A minibinder against Ferredoxin-6: review of interface substitutions

The binder covers an acidic helix of Ferredoxin-6, from Alphaproteobacteria, along with the loops beside it. This surface runs from a cluster of carboxylates, across a methionine and a leucine, to a pair of phenylalanines, with a serine- and cysteine-bearing loop along one side. The 90-residue minibinder meets it with its first two helices.

Target sequence: MPVITFIKSDNSEHQIEVRDGVSLMEAGRDSNMGIEGTCGGSLSCASCHVYFDQADYEKLGVPSEDEADMLDLSFNLTPTSRLGCQIRVSEALSGLRVHIPSDF

Starting binder sequence: PSAREFIRRVLENVLRIIRKYINDPRALHRMVMAIHEQFLIIMGDIHLSRSIKRRIYRIGRRLMADEYARHAREIARMATPVIEEILRSL

Predicted structure:
Amino acid sequence: MPVITFIKSDNSEHQIEVRDGVSLMEAGRDSNMGIEGTCGGSLSCASCHVYFDQADYEKLGVPSEDEADMLDLSFNLTPTSRLGCQIRVSEALSGLRVHIPSDF
Amino acid sequence: PSAREFIRRVLENVLRIIRKYINDPRALHRMVMAIHEQFLIIMGDIHLSRSIKRRIYRIGRRLMADEYARHAREIARMATPVIEEILRSL
Repeated sequence: MPVITFIKSDNSEHQIEVRDGVSLMEAGRDSNMGIEGTCGGSLSCASCHVYFDQADYEKLGVPSEDEADMLDLSFNLTPTSRLGCQIRVSEALSGLRVHIPSDF
Repeated sequence: PSAREFIRRVLENVLRIIRKYINDPRALHRMVMAIHEQFLIIMGDIHLSRSIKRRIYRIGRRLMADEYARHAREIARMATPVIEEILRSL
């Protein structure tokens, strides 16, 4: 079972076992990591905004044009930001470190 | 960056996104839903006049009632002057 590490804004680290096919938004929301999923993954909010170290970011597929535009509505956007609802966990992503952005 | 810098950047992106999607009503509706959430965040972080707040709430009610994105362009056009007014106050 893949293991994902969430790194909260206070820098605490939380390892969570996540089934294949579960999104990072679902995993973080259900585990109380400070991720919201207001729109349920329908790309009508940016509340599941997360970011990554560069090496981890490079493992992810390129975001769609719609995801990129939605990310541009995020107040604390970084060069490695993604919407967690668009990333589904797999064994290839086991060990991924997911940073939770702070409030602005 | 300061909170005002983030707000300015986001609101400028909002105007770009409205223009980009103006002829795609379903995508525009999704974008205006996200824009409305940004308005709510902004209302919590900077002072906005009662008039602006009422317009933001009216936009939200129109979005909730617009089940099939039939009025997405009209709602986006209601939002544009509110965005511009907030930008001028920053």

All structures and effects described here come from computational prediction, and none has been measured. Each trial makes substitutions in the binder and ranks the variant against the best design so far.

1. N13Y replaces a helix 1 asparagine that rests against target D72 and hydrogen bonds to its backbone. Predicted binding is greatly reduced. The model cannot place the variant with confidence, so its contacts are unknown. Tyrosine probably loses the backbone bond, and its rigid ring may not fit so close to the target helix.

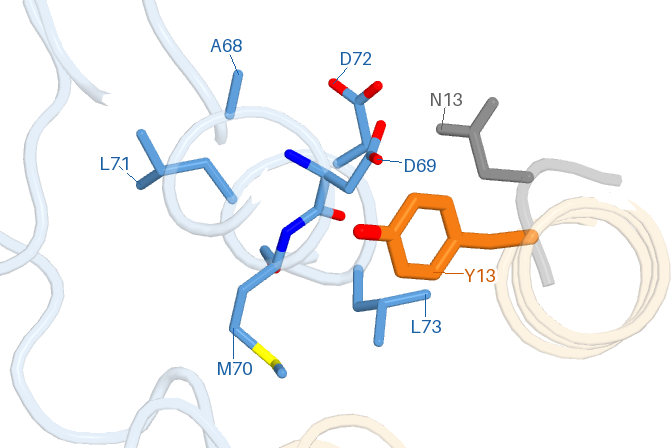
N13Y laid onto the earlier pose, with the old side chain gray, the new one orange, and target residues including D69, D72 and L73 blue. These views use one predicted model apiece and draw its polar contacts as dashes; only those that persist from model to model count as bonds in the text.

2. R9L/K20L changes two basic residues of helix 1: R9 hydrogen bonds to the backbone of target S74 and F75, and K20 forms salt bridges with target E65 and D69. The variant is far less likely to bind, by the model. No reliable pose emerges. Losing positive charge opposite an acidic surface is a plausible cause, though the two substitutions cannot be separated.

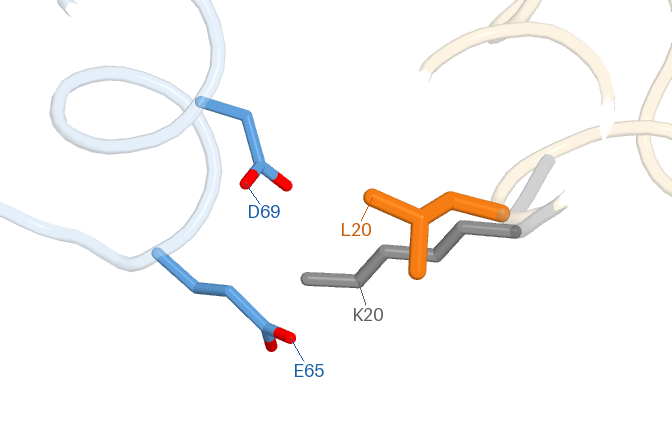
K20L laid onto the earlier pose, beside target E65 and D69.

3. A3G/R9L pairs the same arginine replacement with a change at A3, which touches target F104 from the start of helix 1. The modelled interaction gets much weaker, and the binder's placement is uncertain. Glycine may fray the helix, while leucine cannot make the arginine's hydrogen bonds. Although R9L also appears in trial 2, neither trial isolates it.

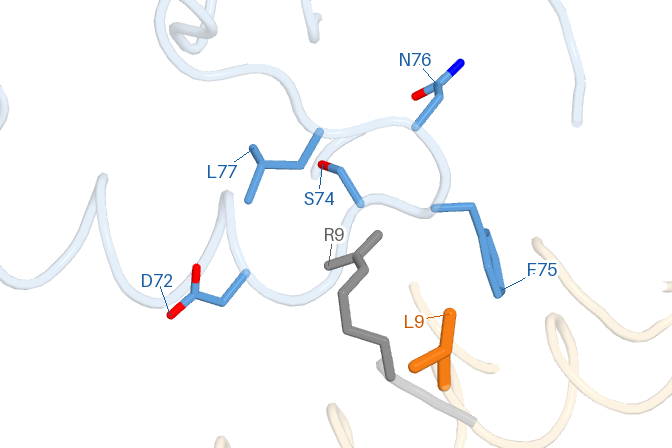
R9L superimposed on the earlier pose, near target S74, F75 and L77.

4. I17W enlarges a helix 1 residue that lies against target D69 and L73. Predicted affinity is far lower, and the starting design remains the best so far. There is no dependable complex to inspect, but the space between the helices probably suits isoleucine and is too tight for an indole ring.

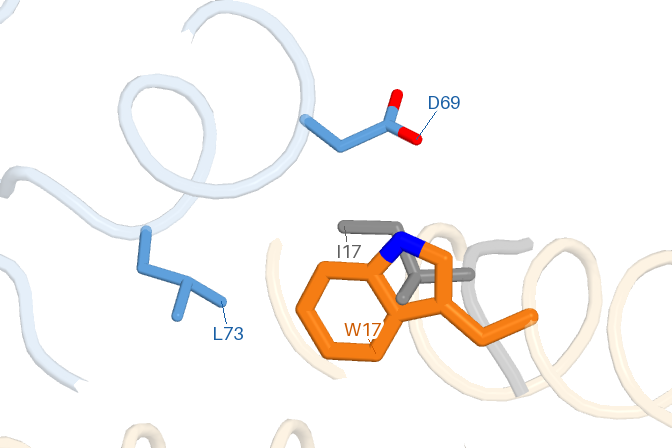
I17W with target D69 and L73.

5. M31F changes a helix 2 methionine that touches target M70. The substitution is predicted to be advantageous and is carried forward. F31 keeps that contact and also reaches target D69, while binder F6 loses its contact with target F75. The flat, less flexible ring likely covers this face of the target helix more fully than methionine does.

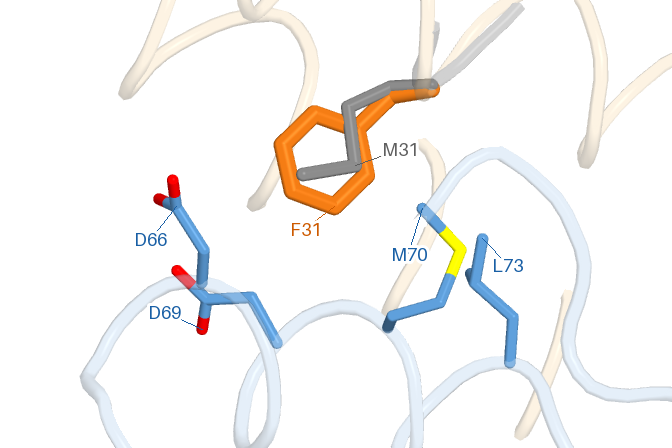
M31F with target D66, D69, M70 and L73.

6. N13K/I17R places two positive charges on helix 1, where N13 bonds to the backbone of target D72 and I17 contacts target D69 and L73. The pair is predicted to be severely damaging, with no trustworthy pose. Although the charges complement the target's, arginine at position 17 may sacrifice nonpolar packing against the leucine. The trial does not establish which substitution is responsible.

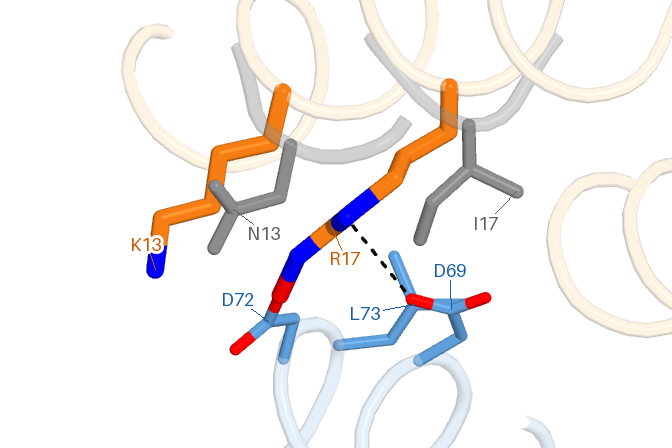
N13K and I17R with target D69, D72 and L73.

7. F6Q/D45N alters F6 in helix 1, which touches target N76 and F104, and D45 in helix 2, which also touches target F104. Predicted binding is greatly improved, and both substitutions join M31F. Q6 hydrogen bonds to the backbone and side chain of target N76 and lies against target F75 and F104, while N45 retains the aspartate's contact. Elsewhere, binder R9 reaches target L77, and binder Q38 bonds to the backbone of target L73. An amide may suit the polar loop better than a phenyl ring, but the gain belongs to the pair.

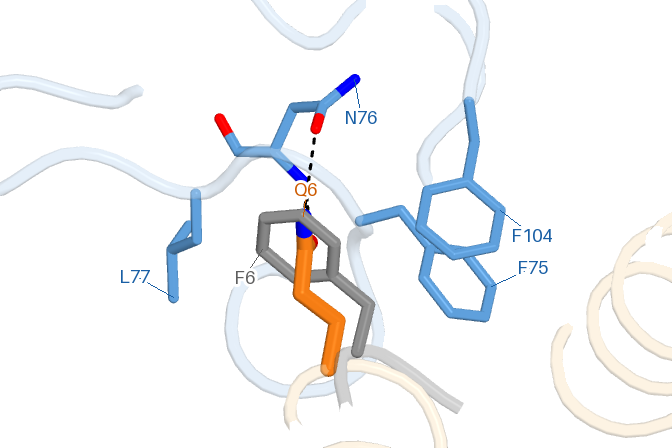
F6Q with target F75, N76, L77 and F104.

8. A34G removes a helix 2 methyl group that touches target M70. Predicted binding is essentially unchanged, so the best design so far keeps alanine. G34 makes a backbone-to-backbone hydrogen bond with target S44, as alanine does in the starting design. Regaining that bond may roughly offset the lost packing.

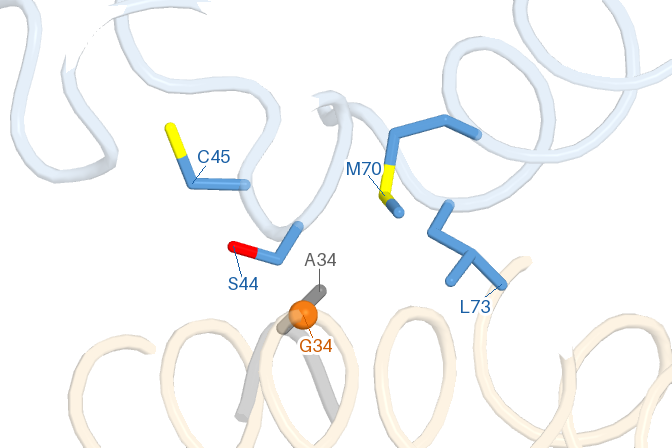
A34G with target S44, C45, M70 and L73.

9. V14A/A34G/Q38A shrinks three side chains. V14 in helix 1 touches target L73; in helix 2, A34 touches target M70, and Q38 contacts target L73 and F75 while bonding to the leucine's backbone. The modelled interaction gets stronger, and all three are kept. A14 only grazes target L73, G34 bonds to the backbone of target S44, and A38 stays against target F75. Binder K20, F31 and M33 gain packing against target E65, D66 and S44 respectively, while binder Q6 and I7 lose contact with target F75. Smaller side chains may let the binder settle toward the acidic end of the site. Since A34G alone is neutral, the gain appears to need at least one of the others.

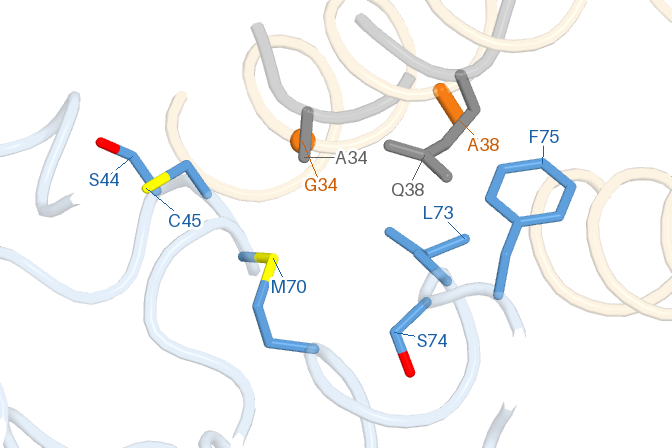
A34G and Q38A with target S44, M70, L73 and F75.

10. R9M/K20R changes R9, which now bonds to the backbone of target D72 and S74 and touches target L77, and K20, which pairs with target E65 and D69. The substitutions are predicted to be tolerated, without a gain, and are not kept. M9 makes no lasting contact, while R20 preserves both salt bridges. This suggests that either basic residue serves at position 20 and that this design can spare the contacts of R9.

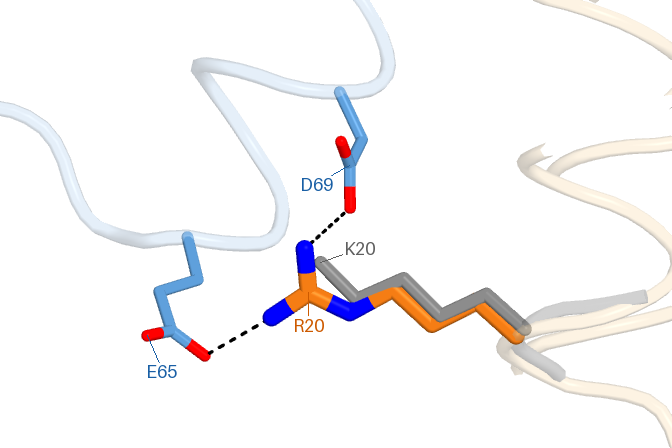
K20R with target E65 and D69.

11. N13I/R16D/R30P spans both helices. N13 bonds to the backbone of target D72, R16 forms salt bridges with target D69 and D72, and R30 pairs with target D66 while contacting target L43 and S44. By the model, this variant is much less likely to bind, and it has no convincing pose. Each change could contribute: isoleucine has no side-chain hydrogen bond to offer, aspartate faces like charges, and proline can distort helix 2.

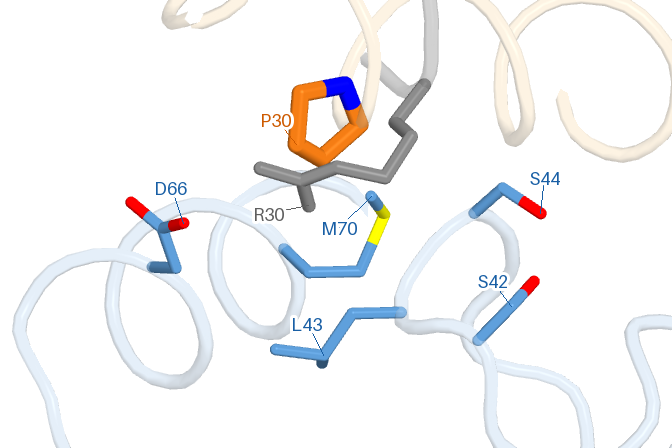
R30P laid onto the earlier pose, near target L43, S44 and D66.

12. R9K keeps the positive charge but shortens the residue that reaches target D72, S74 and L77. Predicted affinity is about the same, and arginine stays. K9 has no persistent partner on the target. As in trial 10, the backbone hydrogen bonds disappear at little cost, so they probably add little to this design.

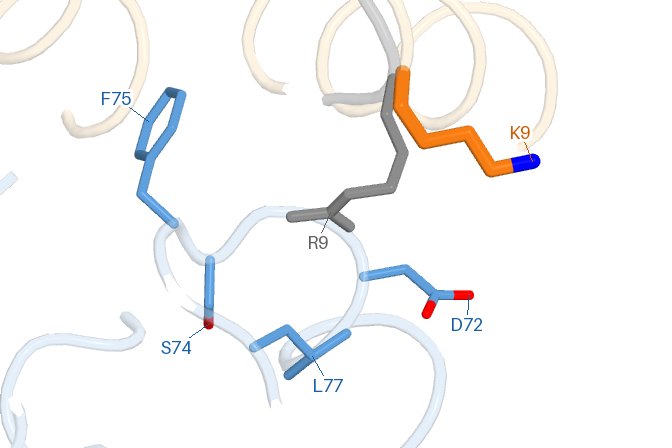
R9K with target D72, S74, F75 and L77.

13. R9Y/R30H/F31W replaces R9, beside target D72, S74 and L77; R30, which links target D66 to the loop at L43 and S44; and F31, which covers target D66, D69 and M70. Predicted binding is reduced, and the variant is set aside. Y9 hydrogen bonds to target D72, H30 bonds to target S44 and the S42 backbone, and W31 touches the same residues as phenylalanine. The salt bridge to target D66 is gone, and binder K20 and Y21 lose packing against target E65 and D69 respectively. The missing charge pair or displacement by the larger ring could explain the decline.

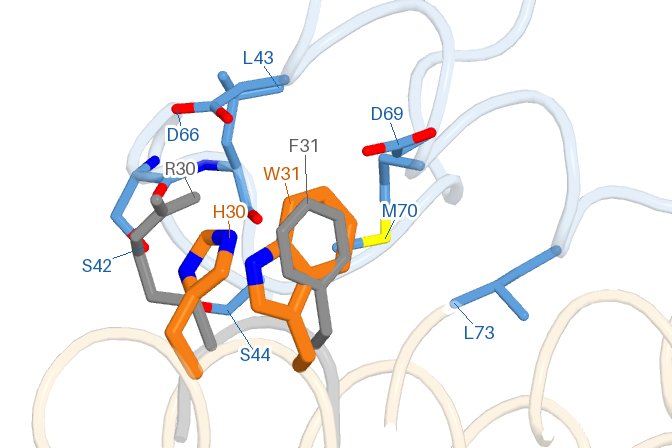
R30H and F31W with target S42, S44, D66, D69 and M70.

14. R16V/N45D replaces the arginine that pairs with target D69 and D72 and restores aspartate at the position touching target F104. The modelled interaction holds about level, and neither change is adopted. V16 has no stable contact, while D45 still meets the phenylalanine. The R16 salt bridges appear dispensable, perhaps because water competes for them. The result also hints that F6Q matters more than D45N in trial 7, though neither is tested alone.

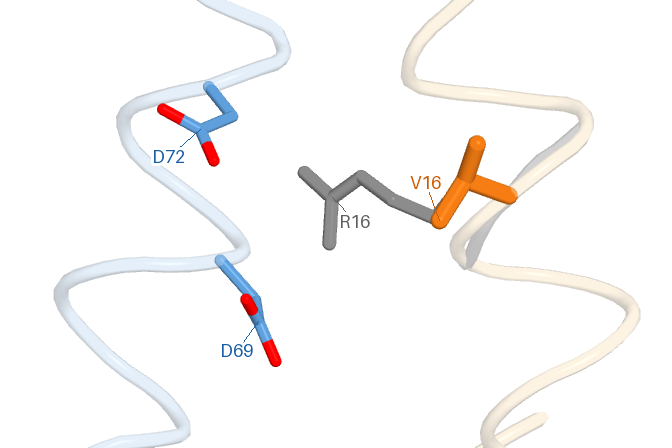
R16V with target D69 and D72.

15. F31E/I41K/I42L changes three nonpolar residues of helix 2. F31 lies on target D66, D69 and M70, I41 on target F75 and F104, and I42 on target F75. Predicted affinity is much lower, and the model finds no well-defined complex. Glutamate would face two aspartates, and lysine would bring a charge into the aromatic patch. Either seems a likelier cause than the conservative I42L, but their shares are unknown.

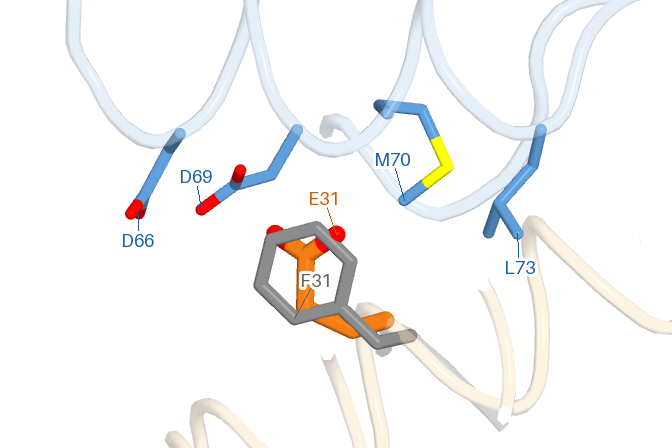
F31E superimposed on the earlier pose, near target D66, D69 and M70.

16. N13K/F31Y changes the asparagine bonded to the backbone of target D72 and adds a hydroxyl to the ring over target D66, D69 and M70. The variant is about as likely to bind, by the model, and is not carried forward. K13 forms salt bridges with target D69 and D72 as binder R16 loses them. Likewise, Y31 hydrogen bonds to target D66 as binder Y21 loses its bond there. The new contacts seem to replace existing ones without adding much. Tolerance of K13 here points toward I17R as the problem in trial 6, although the surrounding design differs.

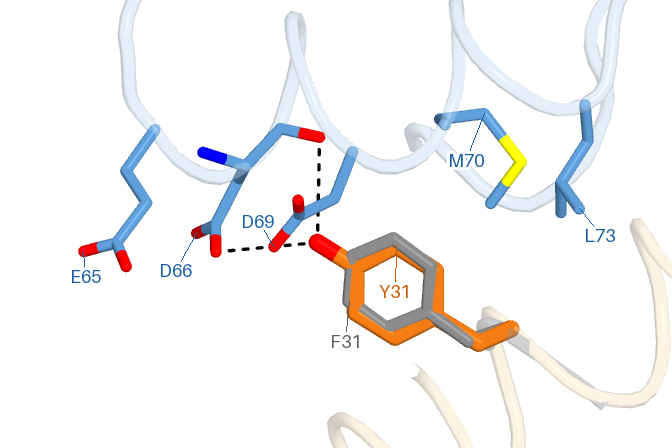
F31Y with target E65, D66, D69 and M70.

17. V10N/N13W alters adjacent turns of helix 1, where V10 sits against target L73 and F75 and N13 bonds to the backbone of target D72. The combination is predicted to be highly damaging, and no pose can be trusted. Tryptophan may crowd the target helix, as suspected for tyrosine in trial 1. Asparagine at position 10 may also leave a polar group unsatisfied among nonpolar neighbours.

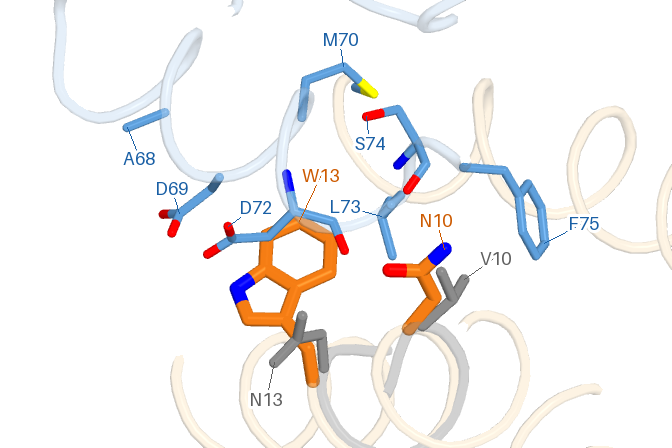
V10N and N13W laid onto the earlier pose, near target D72, L73 and F75.

18. R9E/I52V reverses the charge of the residue contacting target D72, S74 and L77, and trims I52, a helix 3 residue with no regular target contact. Predicted binding shows no real change, and the best design so far stands. Neither new residue engages the target consistently. Glutamate at position 9 can probably point into solvent, away from the target's carboxylates.

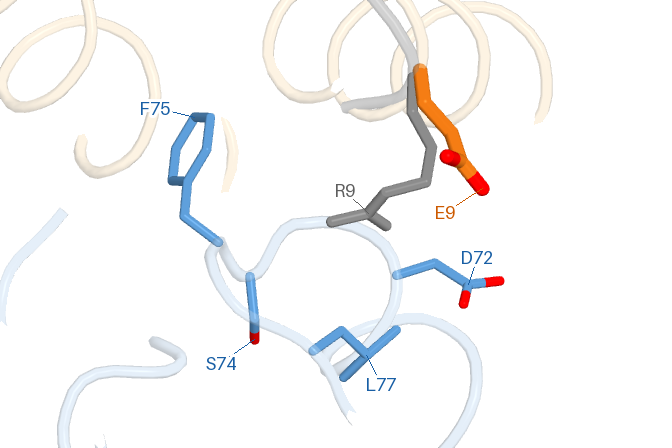
R9E with target D72, S74, F75 and L77.

19. R9G/V10A removes the side chain reaching target D72, S74 and L77 and shortens the valine on target L73 and F75. Predicted affinity stays roughly where it is, and the pair is not retained. G9 makes no sustained contact, while A10 keeps target F75 but loses L73. A smaller nonpolar residue apparently suffices at position 10. Given this tolerance at position 9, the losses in trials 2 and 3 may reflect the accompanying substitutions or a more fragile starting design.

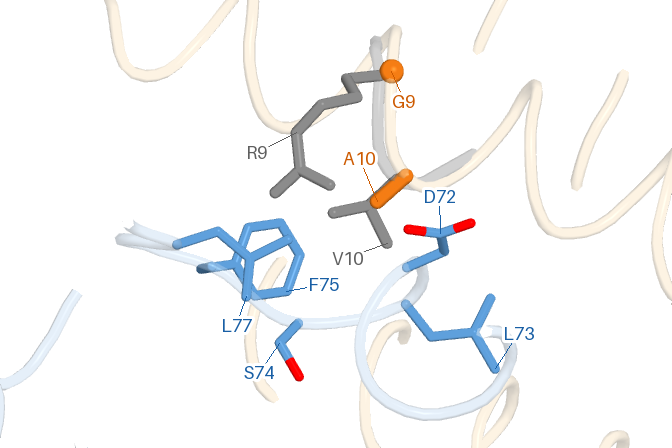
R9G and V10A with target D72, L73, S74, F75 and L77.

The best design overall is that of trial 9, which carries F6Q/V14A/M31F/A34G/Q38A/D45N. Its predicted binding is greatly improved over the start, and its interface is modelled with confidence.

Final binder sequence: PSAREQIRRVLENALRIIRKYINDPRALHRFVMGIHEAFLIIMGNIHLSRSIKRRIYRIGRRLMADEYARHAREIARMATPVIEEILRSL

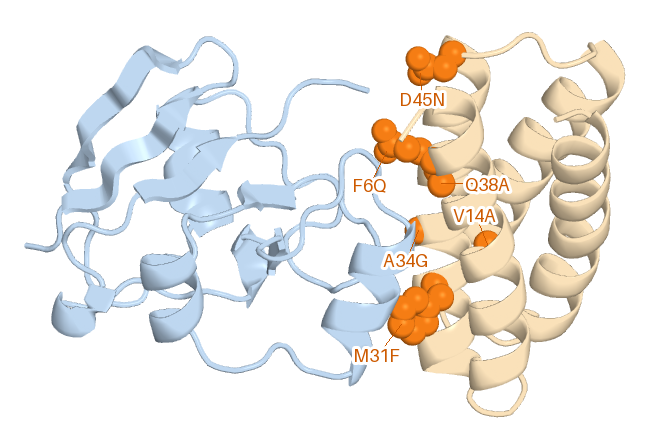
The whole final complex, with the target pale blue, the binder pale orange, and side chains that differ from the start as orange spheres.

Against this target, the predictions favor a compact nonpolar centre. Binder V10, I17 and I35 cover target L73, while binder A3, I7, A38, I41 and I42 meet the patch formed by target F75 and F104. Phenylalanine at binder position 31 is preferred to methionine over target D69 and M70, and tyrosine is tolerated there alongside N13K. Small residues at binder positions 14, 34 and 38 are favored as a set, with G34 bonding to the backbone of target S44.

Around that centre, the predictions favor polar groups matched to the target: binder Q6 for target N76, binder N13 for the backbone of target D72, and binder Y21 for target D66 and D69, although Y21 is never varied. Basic residues at binder positions 20 and 30 pair with target E65, D69 and D66, and every variant lacking one of them ranks lower, always with other substitutions present. Binder position 9 is permissive in the final design, position 16 can apparently do without its charge, and position 45 accepts asparagine or aspartate.

The clearest things to avoid, by the model, are large aromatic residues at binder positions 13 and 17. Combined substitutions also argue, less directly, against charges at positions 17, 31 and 41, a polar residue at 10, an acid at 16, and proline within helix 2.